Biochemist: How does this 66-residue minibinder sit on its target, a TIL domain-containing protein from Rotaria sordida?

Target: MCRFGCFCQDGYVRQSNDTSSPCVKREDCNKTDVPQCGDNEEYQQCGSACPPTCNDFSYPLPKEPQACIAICKPGCFCKKGYFRTNNNQCVQQEKCCTGDNEQYTDCGPACVETCNYVPQVCTEQCVRGCFCQSTDCVRKDNSTGSPCIKREQCSQ

Starting binder: NNNNGGEMSPEEREMLRILNRIQQILQQILHKLEKSEEARGSKAGQRAMMIVRMLIEIVIMMAMML

In silico complex, binder last:
């Protein structure tokens, strides 16, 4: 029974954030109406239409700003500091870089060497993302997802 | 044609590669210093950040002269 403006009576709460949802006892709340989210996720009634993903760190960097629809979506979202993978898991940024010879860094150069190009001076500030693991590796080319290969392999 | 300046010599390309690597190392050092509460709050840390910023500018100028 609702109390004062359709609130639940003492000892009861709404089953979900929807004000039309039924009143249930507190101990029953997490069992019935709130979706069970996976590891490193949390339920948000109004999550971003454009949540952060591991693709935010993928080569090439930096990413161009994308317009995001100013609406929100209910659902399971990665917790703060976590990023959604293509396998739909929420991981920390260090785990987003899955290519061979790749690693995450908080501060890499915006202009990177490829097999056929040594960048001129790059004035871009520190860029977060996936970079080649060692100075012996370069990106094969400037295409999306270009692998990190050893410089001696560039003639292949 | 030598100095009309489209293409770098192999030696200039290698020097640019070295300077870019030095710049990246200095940027990573500066980034770590700027994130450290201890370094931000000390005179030694503030001096270190100033020195690293000056070194980055020097490396950028050297690369531009290539």
């Amino acid at each position: 029974m609702c109390r004062f403006g359709c609130f639940c009576q003492d000892g009861y709460v709404r089953q979900s954030n929807d004000t039309s949802s039924p009143c249930v006892k507190r101990e029953d709340c997490n069992k019935t109406d709130v979706p069970q989210c996976g590891d490193n996720e949390e339920y948000q009634q109004c999550g971003s239409a454009c949540p952060p993903t591991c693709n935010d760190f993928s080569y090439p960097l930096p990413k161009e700003p994308q317009a995001c629809i100013a609406i929100c979506k209910p659902g399971c979202f990665c917790k703060k500091g976590y990023f959604r993978t293509n396998n739909n898991q929420c991981v920390q940024q260090e785990k987003c870089c899955t290519g061979d010879n790749e690693q995450y860094t908080d501060c890499g150069p915006a202009c990177v060497e490829t097999c056929n190009y040594v960048p001129q001076v790059c004035t871009e500030q520190c860029v977060r993302g996936c970079f080649c693991q060692s100075t012996d590796c370069v990106r094969k080319d400037n295409s999306t997802g270009s692998p990190c290969i050893k410089r001696e392999q560039c003639s292949q | 044609n030598n100095n009309n300046g489209g293409e770098m010599s192999p030696e200039e390309r290698e020097m640019l590669r070295i300077l870019n690597r030095i710049q990246q190392i200095l940027q990573q050092i500066l980034h770590k210093l700027e994130k450290s509460e201890e370094a931000r709050g000390s005179k030694a840390g503030q001096r270190a950040m100033m020195i690293v910023r000056m070194l980055i500018e020097i490396v950028i100028m050297m690369a531009m002269m290539l």

Structural biologist: Binder helix 1 runs along target loops, from V118 to D106, while helix 3 rests on target V121. All structures and binding effects here are computed, not measured. Each candidate is built on and compared with the best design so far, the reference.

Biochemist: Binder N3, in a loop, has no lasting target contact. Would I regret ordering N3H?

Structural biologist: Not really; predicted binding is about the same. Histidine finds no partner either, and the reference stays.

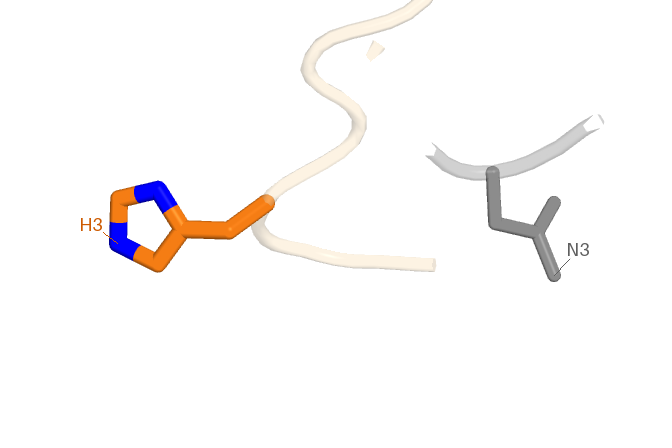
N3H, with no target residue near enough to draw; close-ups show old side chains in gray, new ones in orange and target residues in blue. In every panel, a dashed line is a polar contact in that particular model; only those that persist from model to model count as bonds in the text.

Biochemist: On helix 1, R17 touches target V118 and forms a salt bridge with E113 near R151, while binder R21 meets target T135. Does R17Y with R21L bind more or less avidly?

Structural biologist: Far less avidly, by prediction, with no reliable pose. Losing the salt bridge may contribute, but neither mutation is isolated.

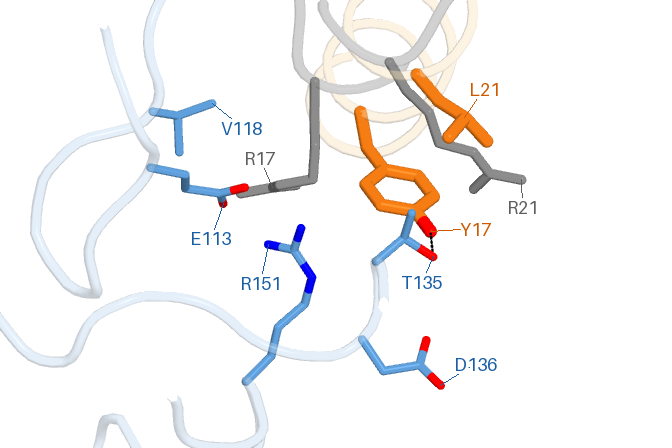
R17Y and R21L with target E113, V118, T135 and R151.

Biochemist: Binder R13 touches target V118, Q27 grazes C107 and C126, and I60 rests on V121. Are R13K, Q27E and I60E together deleterious?

Structural biologist: Yes, severely, in the prediction. No clear placement emerges, perhaps partly because glutamate brings charge to a hydrophobic contact.

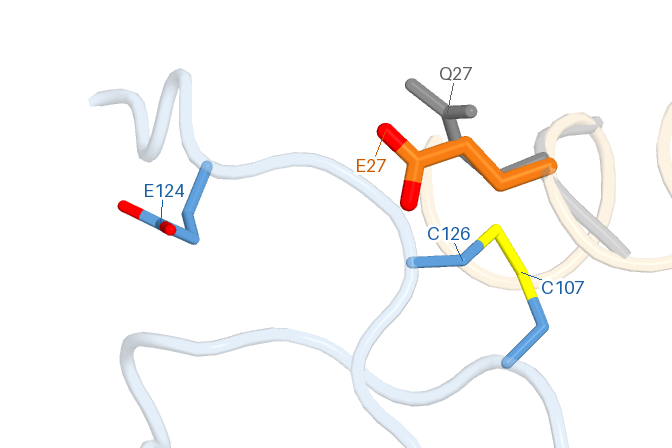
Q27E overlaid on the earlier pose, with target C107, E124 and C126.

Biochemist: Binder N2 has no steady partner, while L16 lies against target V118, P119 and Q120. Should N2P with L16I keep, gain or lose binding?

Structural biologist: It is expected to keep it, leaving the reference unchanged. I16 retains only Q120, suggesting some tolerance in hydrophobic shape.

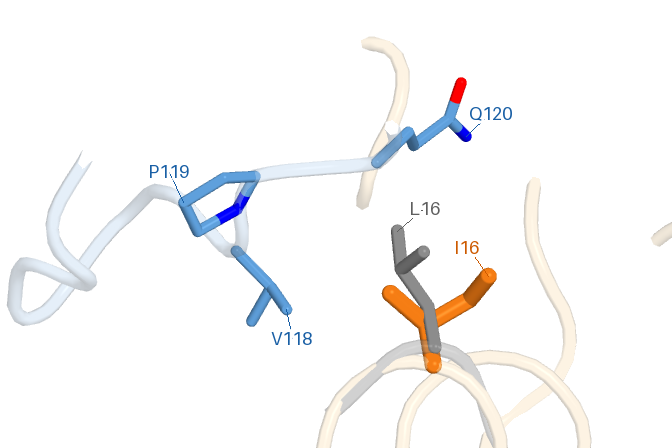
L16I with target V118, P119 and Q120.

Biochemist: Would binding strengthen with L16E and R21P, replacing that leucine and the arginine beside target T135?

Structural biologist: No, it is predicted to weaken sharply, without a dependable pose. Glutamate probably suits the nonpolar patch poorly, and proline may disrupt helix 1.

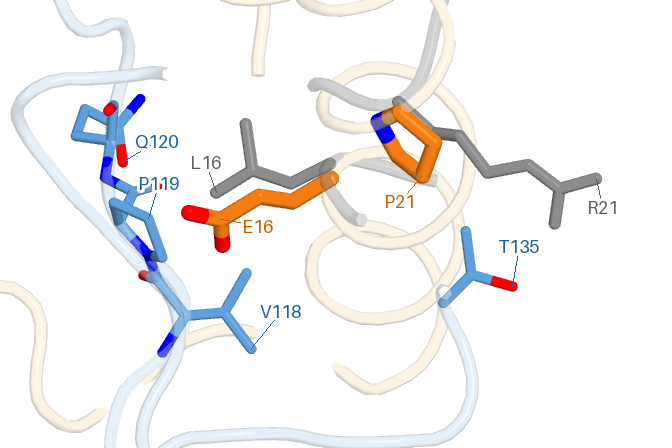
L16E and R21P overlaid on the earlier pose, with target V118, P119, Q120 and T135.

Biochemist: The binder's loop residue G5 and helix 3 residues V52 and E57 lack steady target contacts. Can G5N, V52L and E57R out-bind the reference?

Structural biologist: Yes, they are predicted to, and all carry forward. N5 lies against target Y117 and V118, hydrogen-bonding to the V118 backbone. L52 stays uninvolved, and R57 grazes target E124. Binder Q27 and I56 also engage E124, while Q23 loses its bond to the target's C122 backbone. Anchoring the loop may help, though the credit cannot be divided.

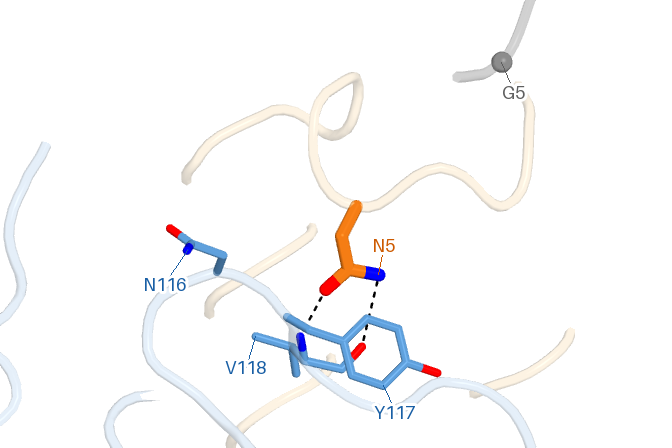
G5N with target N116, Y117 and V118, the old binder overlaid on the new pose.

Biochemist: Binder R13 now just brushes target V118, and I56 touches E124. Would I regret ordering R13W with I56L?

Structural biologist: Probably; predicted binding gets much worse. W13 meets target N116 and V118, and L56 keeps E124, so the contacts don't explain the loss.

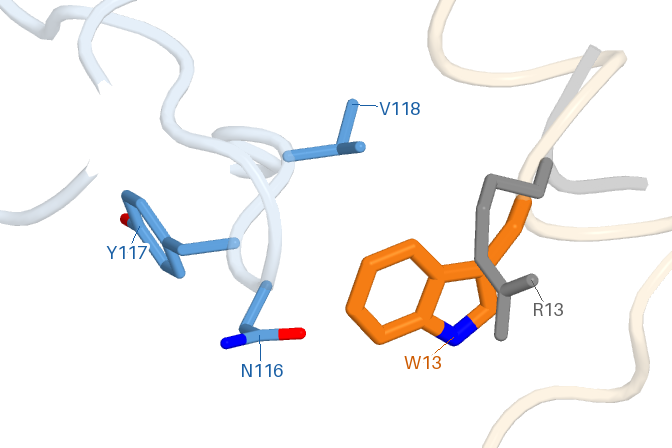
R13W with target N116, Y117 and V118.

Biochemist: Binder Q28 touches target C107 and hydrogen-bonds to its backbone. Does Q28I bind more or less avidly?

Structural biologist: About equally, as modelled, so it isn't kept. I28 still touches C107 without the bond, and binder H31 loses target D106. That hydrogen bond seems dispensable.

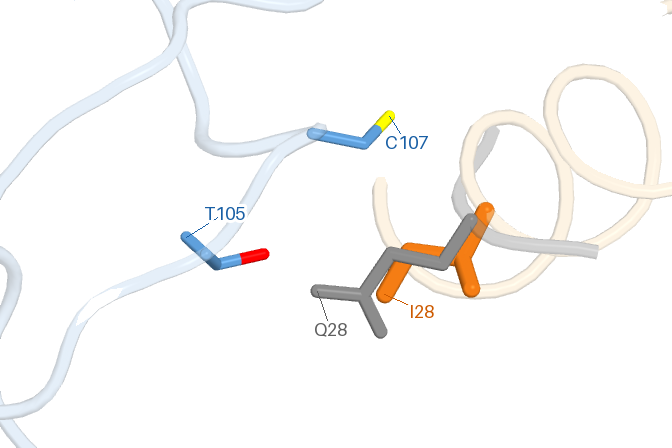
Q28I with target T105 and C107.

Biochemist: Binder R17 pairs with target E113, Q24 touches P109, and H31 meets D106, C107 and C126. Are R17D, Q24L and H31Y deleterious together?

Structural biologist: Yes, the computed loss is large, and the pose is uncertain. Aspartate could repel E113, and tyrosine might crowd its site.

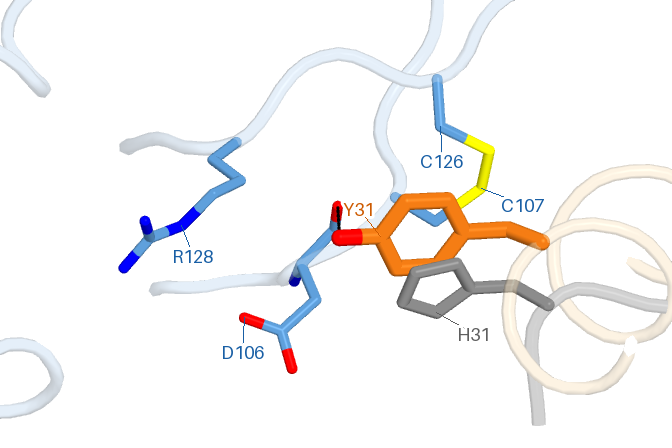
H31Y with target D106, C107, C126 and R128.

Biochemist: Should Q24L alone, beside target P109, keep, gain or lose binding?

Structural biologist: It is expected to gain, and becomes the reference. L24 covers target G108 as well as P109; a nonpolar side chain plausibly suits that glycine and proline surface. This points to R17D, H31Y or both behind the previous loss.

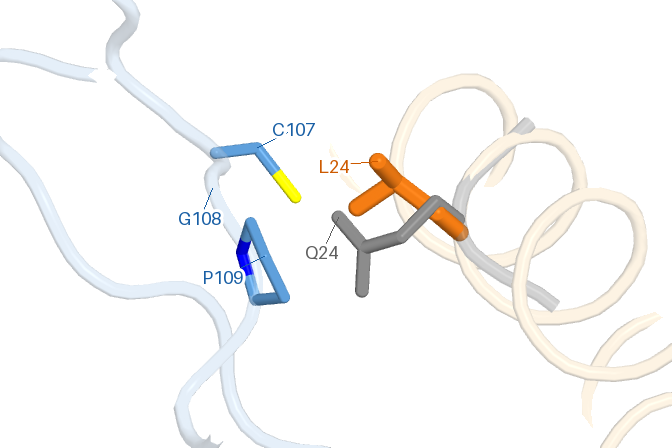
Q24L with target C107, G108 and P109.

Biochemist: Binder Q23 skims target T123, and Q28 bonds to the C107 backbone. Would Q23L with Q28K strengthen binding?

Structural biologist: Yes, modelled binding strengthens, and both carry forward. K28 preserves the C107 contacts and adds a hydrogen bond to target T105, while binder R17 stops touching target R151. L23 has no steady partner. Lysine's reach may explain the gain, but leucine could also stabilize the helix.

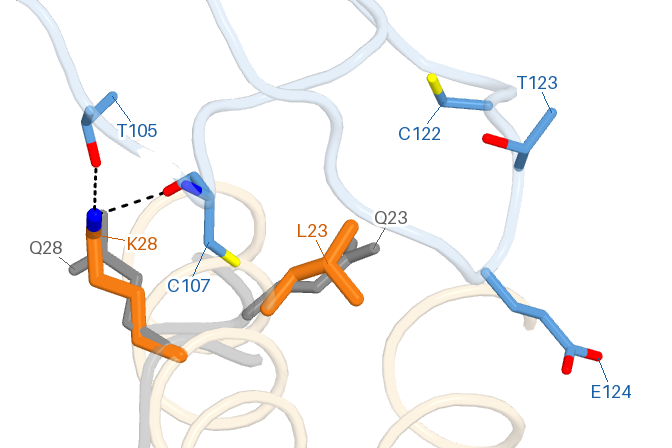
Q28K and Q23L with target T105, C107 and T123.

Biochemist: Binder K28 holds target T105 and C107, I56 touches E124, and terminal L66 grazes Q120. Can K28H, I56M and L66I out-bind the reference?

Structural biologist: No, this candidate falls short in the prediction. H28 keeps C107 but loses T105, M56 only brushes E124, and I66 still grazes Q120. Histidine may be too short to span both partners.

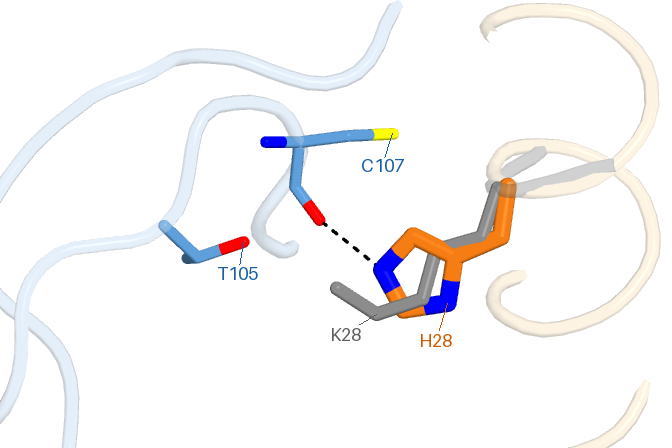
K28H with target T105 and C107.

Biochemist: Binder N20 and Q27 bond to the target backbone at P119 and E124, respectively, and H31 meets D106, C107 and C126. Would I regret ordering N20F, Q27M and H31N?

Structural biologist: Probably; computed binding is far worse, with no trustworthy pose. Neither phenylalanine nor methionine can donate those side-chain hydrogen bonds, which is one likely reason.

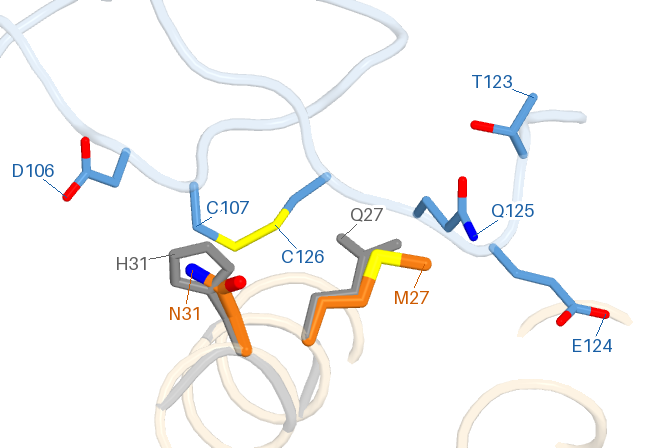
Q27M and H31N overlaid on the earlier pose, with target D106, C107, E124 and C126.

Biochemist: Binder N3 still lacks a steady partner. Is N3L deleterious?

Structural biologist: No, it is predicted to be neutral, and isn't kept. Like histidine, leucine makes no lasting contact here.

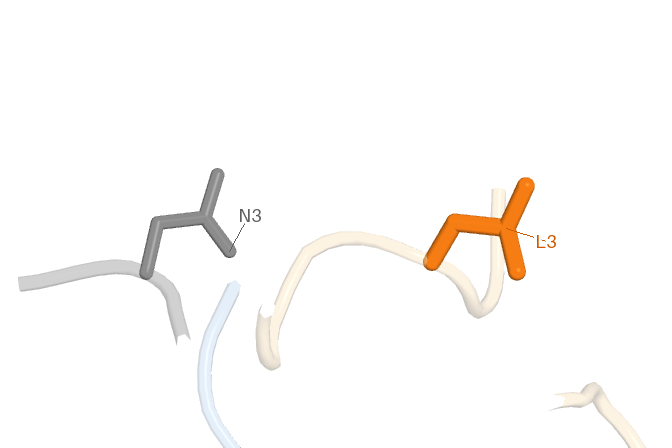
N3L, with no target residue near enough to draw.

Biochemist: Binder L16 covers target V118 through Q120, N20 bonds to P119, and I60 now touches E124. Should L16M, N20F and I60N keep, gain or lose binding?

Structural biologist: They are expected to lose a great deal, and no convincing pose emerges. N20F is again a suspect, although I60N also removes a hydrophobic side chain.

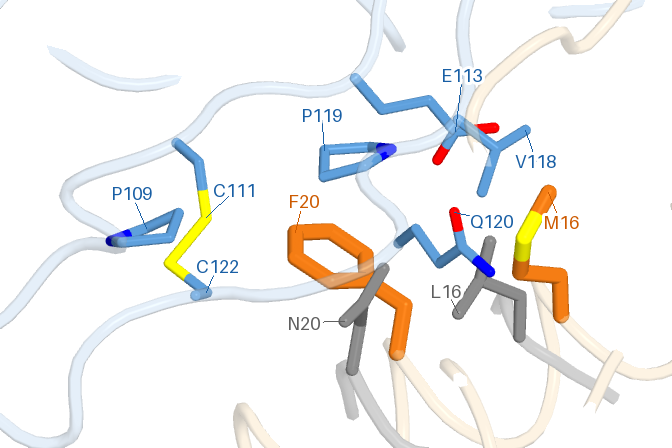
L16M and N20F with target residues including V118, P119 and Q120.

Biochemist: Binder N20 and H31 hold the same partners, and the backbone of A63 bonds to target Q120. Would N20M, H31W and A63P strengthen binding?

Structural biologist: No, predicted binding weakens greatly. M20 touches target C111 instead of bonding to P119, W31 keeps histidine's partners, and P63 touches Q120 without the bond. Binder K28 also loses its hydrogen bonds, and L16 loses target P119. Packing apparently cannot replace these polar links, and proline may distort helix 3.

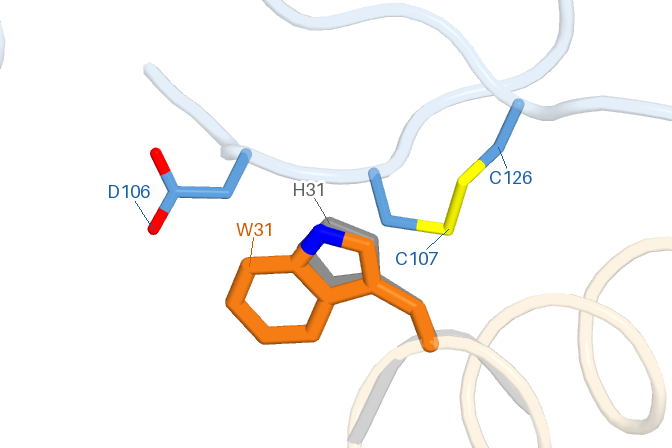
H31W with target D106, C107 and C126.

Biochemist: Binder N5 touches target Y117 and V118 and bonds to the latter's backbone. Can N5D out-bind the reference?

Structural biologist: No, the prediction is a tie, so N5 stays. D5 merely grazes target N116, but binder N4 takes over the V118 bond, which may compensate.

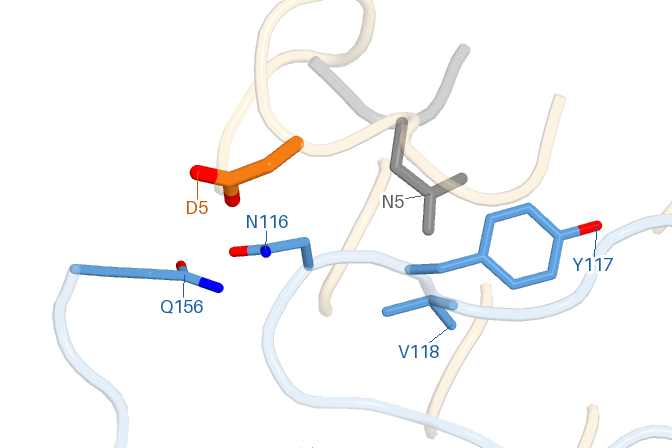
N5D with target N116, Y117 and V118.

Biochemist: Binder N5 holds that same patch, K35 forms a salt bridge with target D106, and I60 touches E124. Would I regret ordering N5S, K35A and I60V?

Structural biologist: Probably; modelled binding gets worse. S5 and A35 have no steady partners, and V60 touches target V121 instead. Binder H31, R57 and A63 also lose their links to target C126, E124 and Q120, respectively. The lost salt bridge and loop anchor could both matter.

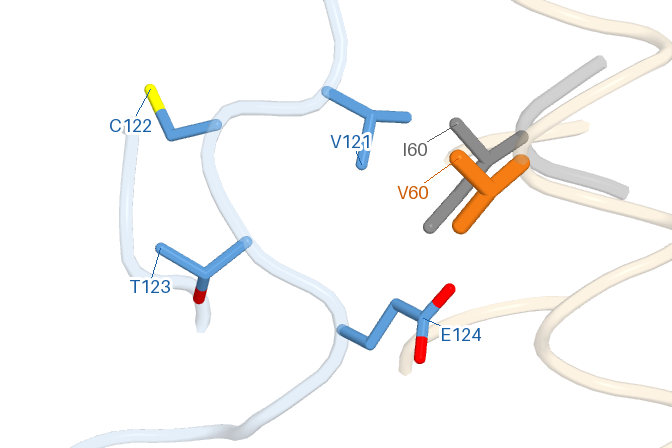
I60V with target V121, C122, T123 and E124.

Biochemist: Which design comes out best overall?

Structural biologist: The one carrying G5N, Q23L, Q24L, Q28K, V52L and E57R. It is predicted to bind far better than the start, with a confidently modelled interface.

Final binder: NNNNNGEMSPEEREMLRILNRILLILQKILHKLEKSEEARGSKAGQRAMMILRMLIRIVIMMAMML

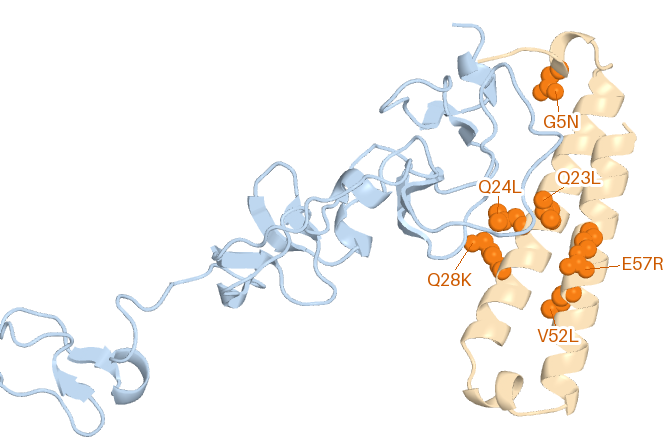
The final complex, with the target pale blue, the binder pale orange and side chains that differ from the start as orange spheres.

Biochemist: What does this target want from a binder?

Structural biologist: The predictions favor a helix that combines nonpolar packing with hydrogen bonds to the target's loop backbone. That means hydrophobic side chains at binder positions 16 and 24, facing target V118 through Q120 and G108 with P109. It also means donors at binder N20, Q27 and K28, reaching target P119, E124 and C107, with the lysine extending to T105.

Positive binder residues R17, K35 and R57 pair with target E113, D106 and E124, while binder H31 fits against target D106, C107 and C126. A loop asparagine holds target V118, and hydrophobic I56, I60 and M64 on helix 3 cover target E124 and V121.

The predictions disfavor candidates with acids at binder positions 16, 17 or 60, prolines within helices, large aromatics at 13 or 31, or hydrophobic replacements for N20. Those warnings all come from combined mutations, so the individual blame remains an inference.